The target is the protein component of ribonuclease P from the Bacteroidota/Chlorobiota group: MSQKLPKSEILRSKKIIQELFQASSSFLYLYPLQIRWISGKAGNSESNTFPQVLFVVPKKKFKKAVLRNLLRRRLKEVYRKNKASFAEKLFQMQYLAIIYIAKEPLSYQEIEKSFCTLLSKETEPKKSE

The starting design is a 93-residue helical minibinder: QEVKLTKEEKAEIIKDMADDVYEENGNEEVYNLFQNLASSAMNKGLSRSEVIKEGFAKLEKLSGKTADIFFEGLLDIIISFDELEHKKAAAAQ

In silico complex, binder last:
Amino acid sequence: MSQKLPKSEILRSKKIIQELFQASSSFLYLYPLQIRWISGKAGNSESNTFPQVLFVVPKKKFKKAVLRNLLRRRLKEVYRKNKASFAEKLFQMQYLAIIYIAKEPLSYQEIEKSFCTLLSKETEPKKSE
Amino acid sequence: QEVKLTKEEKAEIIKDMADDVYEENGNEEVYNLFQNLASSAMNKGLSRSEVIKEGFAKLEKLSGKTADIFFEGLLDIIISFDELEHKKAAAAQ
Repeated sequence: MSQKLPKSEILRSKKIIQELFQASSSFLYLYPLQIRWISGKAGNSESNTFPQVLFVVPKKKFKKAVLRNLLRRRLKEVYRKNKASFAEKLFQMQYLAIIYIAKEPLSYQEIEKSFCTLLSKETEPKKSE
Repeated sequence: QEVKLTKEEKAEIIKDMADDVYEENGNEEVYNLFQNLASSAMNKGLSRSEVIKEGFAKLEKLSGKTADIFFEGLLDIIISFDELEHKKAAAAQ
């Protein structure tokens, strides 16, 4: 069964990524992850559209590209496998970044637990208005 | 609560990234761009938002592998800012 991310859901625009990392975006920490997002206007949430998403693994913590690629792939898989379960919350986002913040390469299961807890618990992050 | 970084802290993080990128890639252009950004952050007292804006403005002028290297380092810098802010906030109780 293909649950692959559509190319339309892959965030590549550097202009949008810049905005996503500005103070105007929302963010939330839940070890080993940080997420940042820009909420859609009311019209976007009514369209039931998943956000465009970016996956980040910092070079400073993981010098070997092979390991960074492995972790990035794990982030993508966790998101891809679980996005449908959190569709209602994800539909409120237009752009999303999922950032790996642990110093160790954690397993898929450890990352998945954190992602699901983060998305199910609540949506009261520090908020941009 | 958010704890703001000093200009010295921001410049240091940027300079560290310049060194890390040069050590990994040997790309002198990217090294110089990060050194310039660090100097700008220090001399102008740039906020986090202003560093990001200047960094992405530099990125817009790049292409190919050089752009990819600079972009990856820039995101790493931003993440490092946020981590240090978080650490300082936790220490402040």

The site on the target has a nonpolar patch, including I17, F21, V56, P58 and I99, bordered by Q18, Q22 and many basic residues, among them K14, K59, K60, K61, K63 and R68. The binder meets it with helices 1, 3 and 4.

All structures here are predicted, and every effect comes from a computed assessment of the interface rather than an experiment. Each step makes substitutions in the binder and is compared with the baseline, the best design so far.

Q: Binder E24 forms salt bridges with target K59 and R68, and binder D82 with target R36. What does E24Y/D82K do?

A: The pair is strongly disfavored by the calculation, which can no longer place the binder reliably. Trading acids for an aromatic and a base probably suits this positive surface poorly, though the two effects cannot be separated.

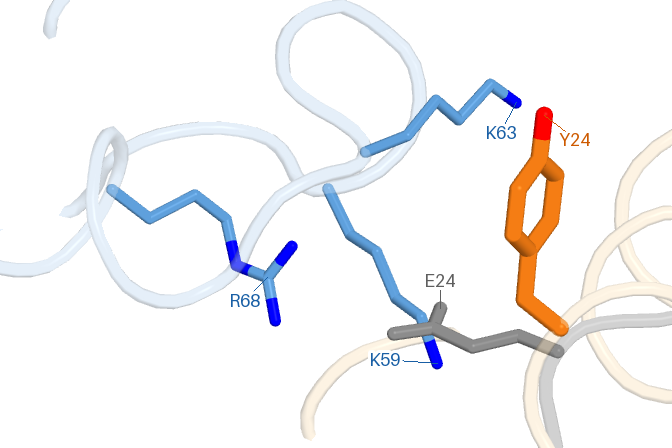
E24Y near target K59, K63 and R68, with the old side chain in gray, the new one in orange and target residues in blue. These views use one predicted model apiece and draw its polar contacts as dashes; the text follows the consensus of the predictions, so the two can differ.

Q: Binder F71 rests against target K14 and I17. How does F71K fare?

A: Predicted affinity is essentially unchanged, so F71 stays. The lysine only grazes I17, and binder E72 loses its salt bridge to target K59. An aromatic ring seems dispensable here, perhaps because lysine's long carbon chain partly substitutes for it.

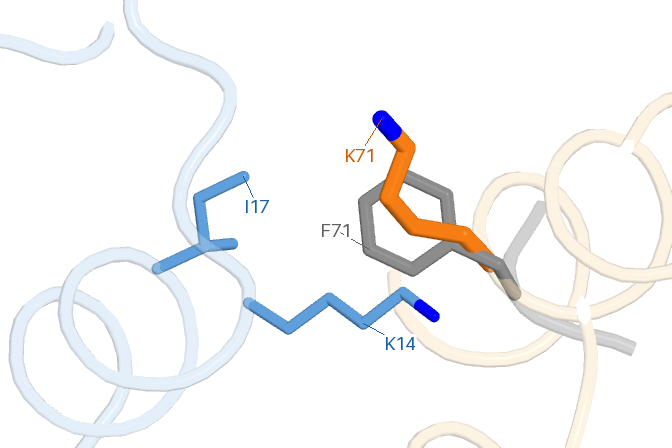
F71K with target K14 and I17.

Q: Binder D76 lies against target P58 and K59 and hydrogen-bonds to the backbone of K59 and K60. What happens with D76S?

A: It outperforms by a wide margin in silico and becomes the baseline. Serine keeps those contacts, while binder M17 now packs against target K59 and K60, and binder V21 against K59, although the E72 salt bridge to K59 goes. The smaller side chain probably lets helix 1 settle closer to this loop.

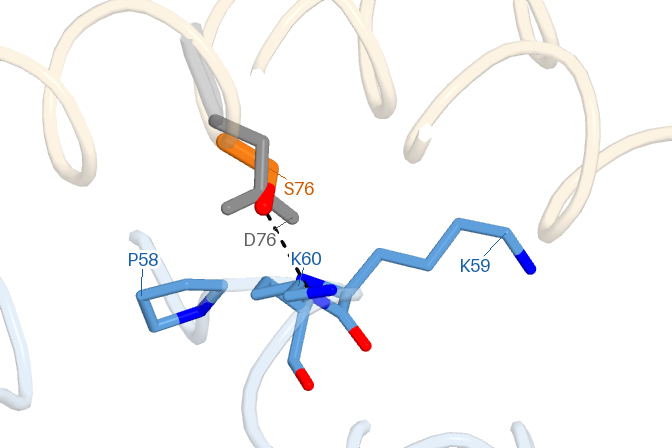
D76S with target P58, K59 and K60.

Q: Binder M17 now leans on target K59 and K60. What about M17E?

A: Predicted affinity is much lower. Glutamate hardly reaches either lysine, binder V21 leaves K59, and binder S76 loses its contact with target P58 and its hydrogen bond to K59. This position appears to need nonpolar contact with the lysines' carbon chains more than an opposite charge.

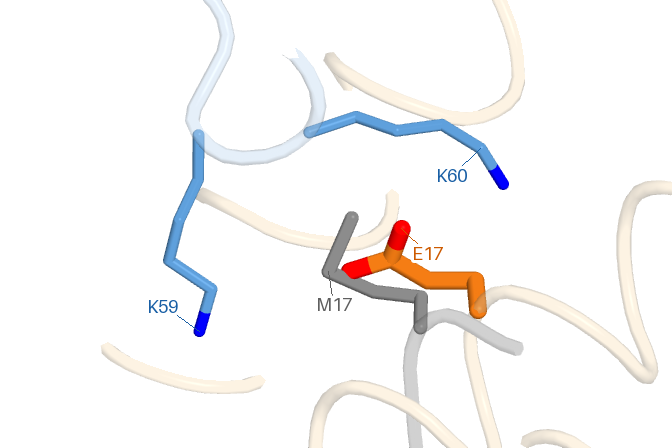
M17E with target K59 and K60.

Q: Binder D16 just brushes target K60, while binder S76 holds the P58 to K60 loop. What is the effect of D16Q/S76Q?

A: Together they are expected to reduce affinity sharply. Q16 makes no lasting contact, and Q76 retains P58 and the hydrogen bond to K59 but not K60. Binder D82 gains a backbone hydrogen bond with target Y29, yet M17 and V21 come off the loop. A longer residue at 76 may hold helix 1 away, though D16Q could contribute.

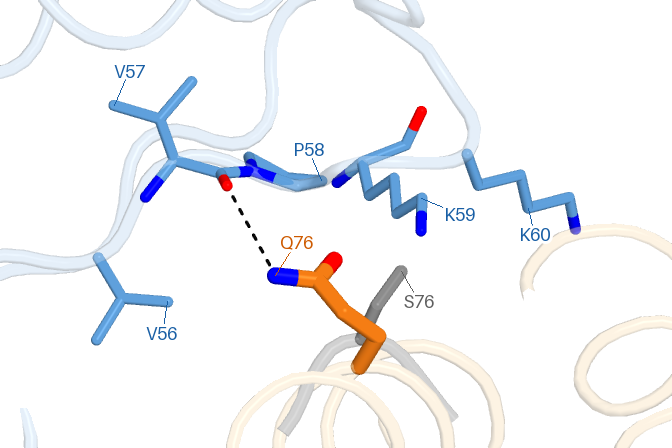
S76Q with target residues V56 through K60.

Q: Binder M42 and K44, in helix 2, have no consistent contact with the target. What does M42E/K44L bring?

A: The calculation favors the pair, and both join D76S in the baseline. Neither new residue engages the target, so contacts do not explain the gain. The more negative overall charge might complement this basic protein.

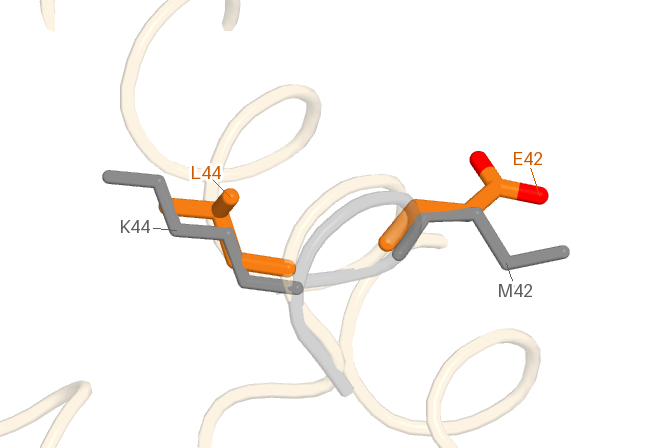
M42E/K44L, with no target residue close enough to be drawn.

Q: Binder F56 nestles against target K14, I17 and Q18, and binder S76 against the P58 to K60 loop. How does F56M/S76G compare?

A: It badly underperforms in silico, and no dependable bound arrangement emerges. Methionine lacks the flat ring, while glycine has no hydroxyl and tends to loosen helices. Either could be responsible.

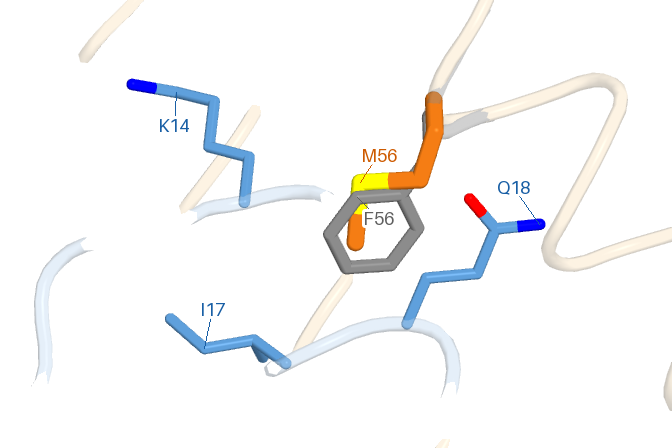
F56M with target K14, I17 and Q18.

Q: Binder K53 sits at the edge of contact with target Q18 and Q22. What comes of K53N?

A: The calculation shows no real preference, and K53 is kept. Asparagine hydrogen-bonds to both glutamines, but the backbone hydrogen bond between binder S49 and target Q22 disappears. The gain and loss may simply cancel.

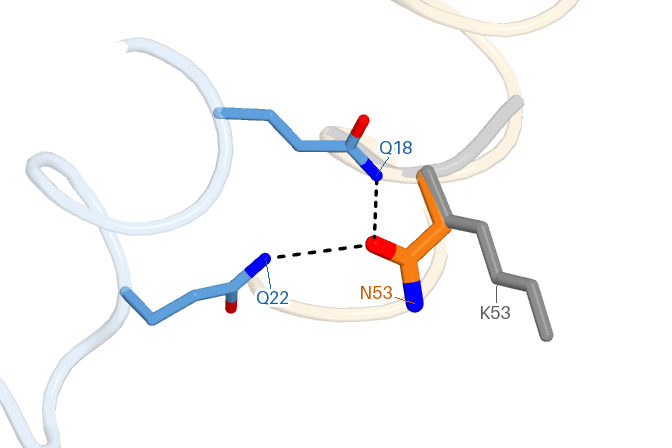
K53N with target Q18 and Q22.

Q: Binder R48 hydrogen-bonds to the backbone of target F21, close to the like charge of target R36, and binder F56 covers target K14, I17 and Q18. What does R48T/F56S do?

A: Predicted affinity falls steeply. T48 loses steady contact, and S56 keeps only Q18. Binder I52 shifts from target Q22 to Q18, binder F71 and L75 reach target L54, and binder M17 leaves target K60. Any relief of charge repulsion seems outweighed by the lost hydrogen bond, the lost ring, or both.

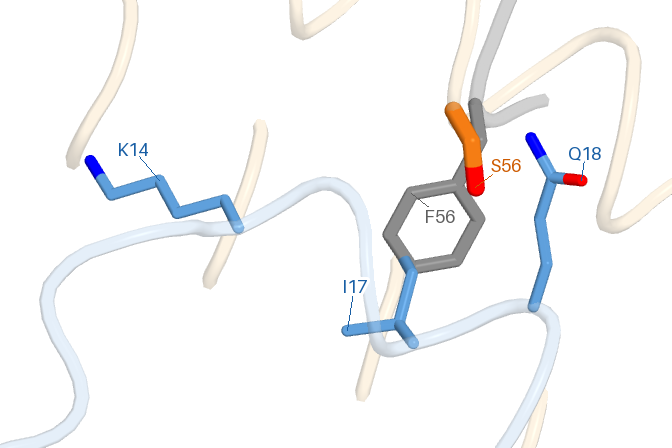
F56S with target K14, I17 and Q18.

Q: Binder K53 skims target Q18 and Q22, and binder L75 sits on target F21 and V56. What about K53L/L75I?

A: This combination is heavily disfavored by the calculation. The new residues touch much the same partners, but other contacts go: binder S49's backbone bond with target Q22, and the packing of binder E72 on target R68 and binder S76 on target K59. Isoleucine's branch near the backbone may nudge helix 4, though L53 could also matter.

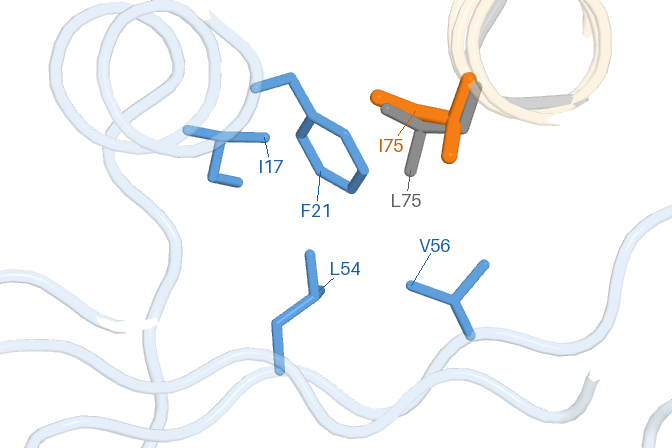
L75I with target I17, F21, L54 and V56.

Q: Binder I52 lies against target Q22. What happens with I52F?

A: It is expected to reduce affinity considerably. The ring moves onto target Q18 and F21, and binder I79 replaces I78 against F21. Backbone hydrogen bonds are lost between binder S49 and target Q22, and between binder S76 and target K60. The added bulk likely disturbs the seating of helices 3 and 4.

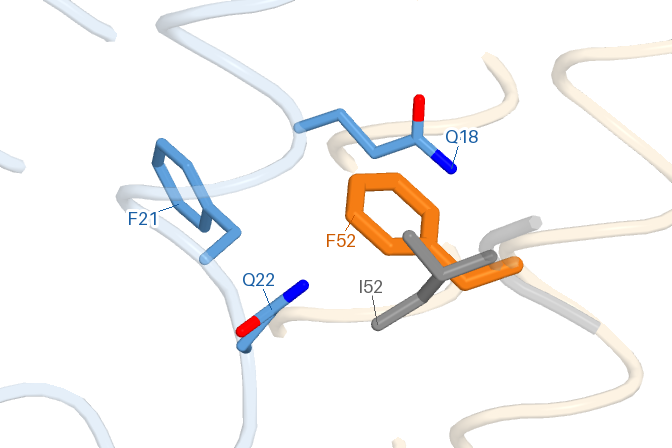
I52F with target Q18, F21 and Q22.

Q: Binder F71 contacts target K14 and I17, and binder S76 the target's P58 to K60 loop. How does F71Y/S76E fare?

A: The design underperforms markedly in silico. Both new residues preserve their predecessors' contacts, but binder M17 and V21 lose the loop. Their absence with D, Q or E at 76 suggests that size matters there, although the tyrosine's share is unknown.

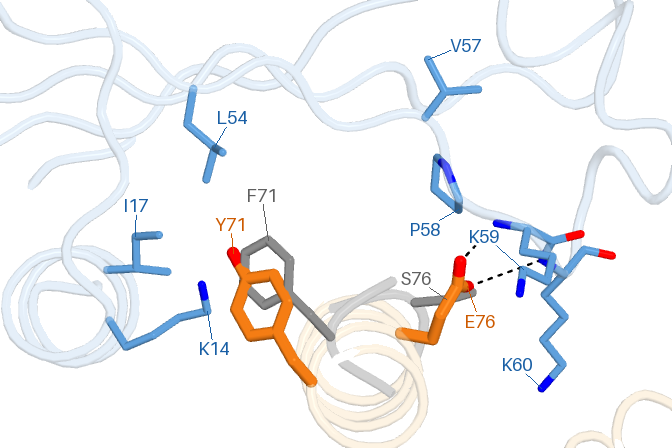
F71Y/S76E with target K14, I17, P58, K59 and K60.

Q: Binder M17 packs against target K59 and K60, while binder E24 pairs with target K59 and R68 and hydrogen-bonds to the backbone of target A65. What follows from M17Q/E24L?

A: Predicted affinity is far lower. Q17 merely brushes K60, and L24 touches target K59 and K63 but cannot make the polar bonds. Packing by binder V21, E72 and S76 also diminishes. The pair probably misplaces both chemistries, putting a polar group at a nonpolar contact and a hydrocarbon among charges.

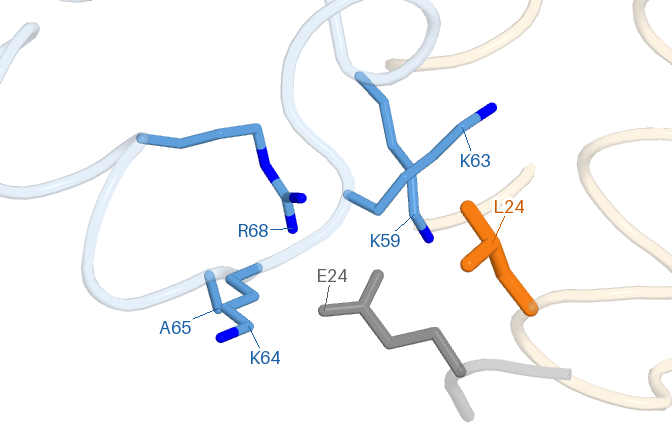
E24L with target K59, K63, K64, A65 and R68.

Q: Binder F71 still rests on target K14 and I17. What does F71D do?

A: The calculation strongly disfavors it. Aspartate forms a salt bridge with K14 but gives up I17, and the backbone hydrogen bonds from binder S49 to target Q22 and binder S76 to target K60 vanish. Since lysine was tolerated on the earlier baseline, the trouble may be a short, charged side chain with little carbon to offer the nonpolar patch.

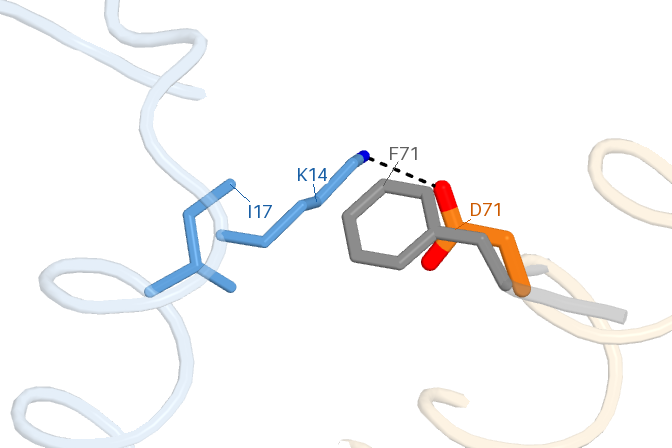
F71D with target K14 and I17.

Q: Binder I52 touches target Q22, and binder L75 touches target F21 and V56. What is the result of I52T/L75M?

A: A large drop in affinity is expected. T52 only grazes target Q18, and M75 keeps F21 while trading V56 for I17. Binder R48 and S49 lose their backbone hydrogen bonds with target F21 and Q22. The start of helix 3 appears to slip, and either substitution might cause that.

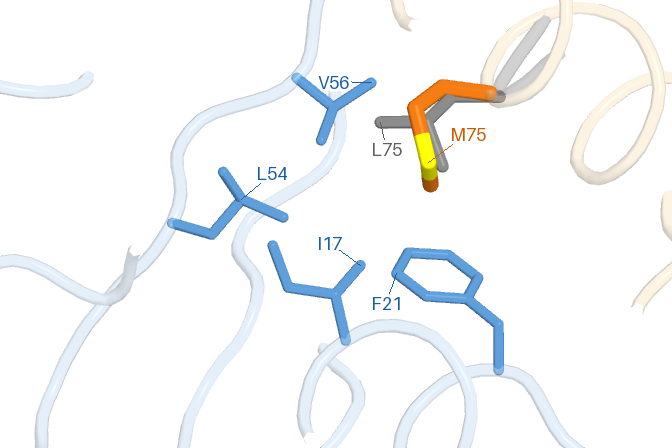
L75M with target I17, F21, L54 and V56.

Q: Binder F56 fits against target K14, I17 and Q18. How does F56Y compare?

A: It greatly underperforms in silico, leaving the binder's placement uncertain. With only a hydroxyl added, the likely explanation is a snug spot that accommodates neither extra length nor a buried polar group.

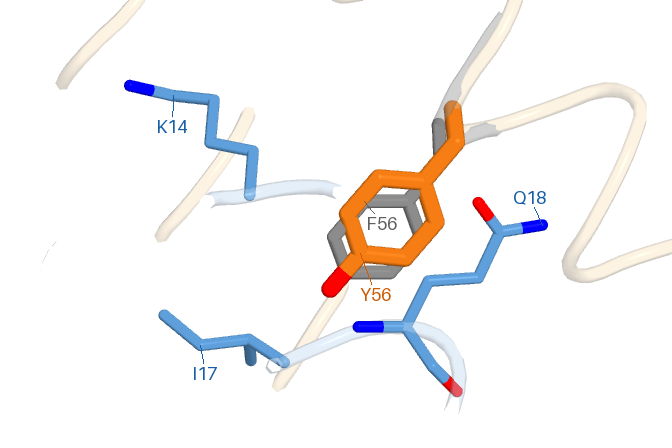
F56Y with target K14, I17 and Q18.

The best design carries M42E/K44L/D76S, with a confidently modelled interface and much higher predicted affinity than the start: QEVKLTKEEKAEIIKDMADDVYEENGNEEVYNLFQNLASSAENLGLSRSEVIKEGFAKLEKLSGKTADIFFEGLLSIIISFDELEHKKAAAAQ

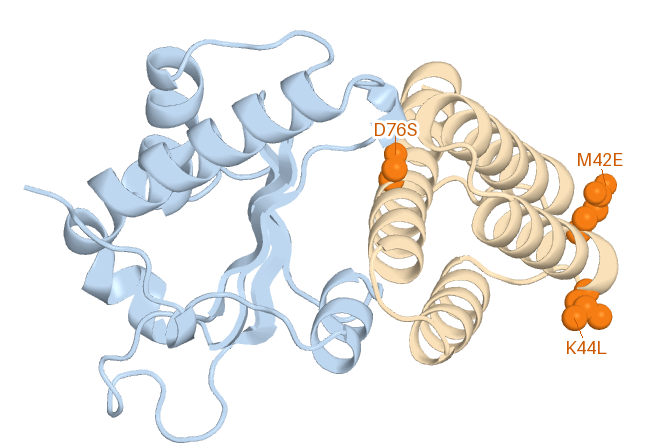
The final complex, with the target in pale blue, the binder in pale orange and side chains that differ from the start as orange spheres.

The predictions favor a closely fitted nonpolar center. Binder F56 belongs against target K14, I17 and Q18, and binder I52 against target Q22, with phenylalanine disfavored at 52 and tyrosine at 56. Binder L75, I78 and I79 cover target F21, V56, P58 and I99, though leucine's alternatives at 75 were only tried in pairs. Position 71 accepts phenylalanine or, apparently, lysine, but aspartate is disfavored.

At the target's P58 to K60 loop, the calculation prefers a small hydrogen-bonding serine at binder position 76, with nonpolar M17 and V21 along the lysine chains. Acids at binder positions 24, 72 and 83 meet target K59, R68, R72 and K61, while binder R48, S49 and H86 add hydrogen bonds to target F21, Q22 and Y29. The predictions argue against larger residues at 76, polar residues at 17, removing the acid at 24, and giving up nonpolar packing simply because a nearby lysine invites a salt bridge.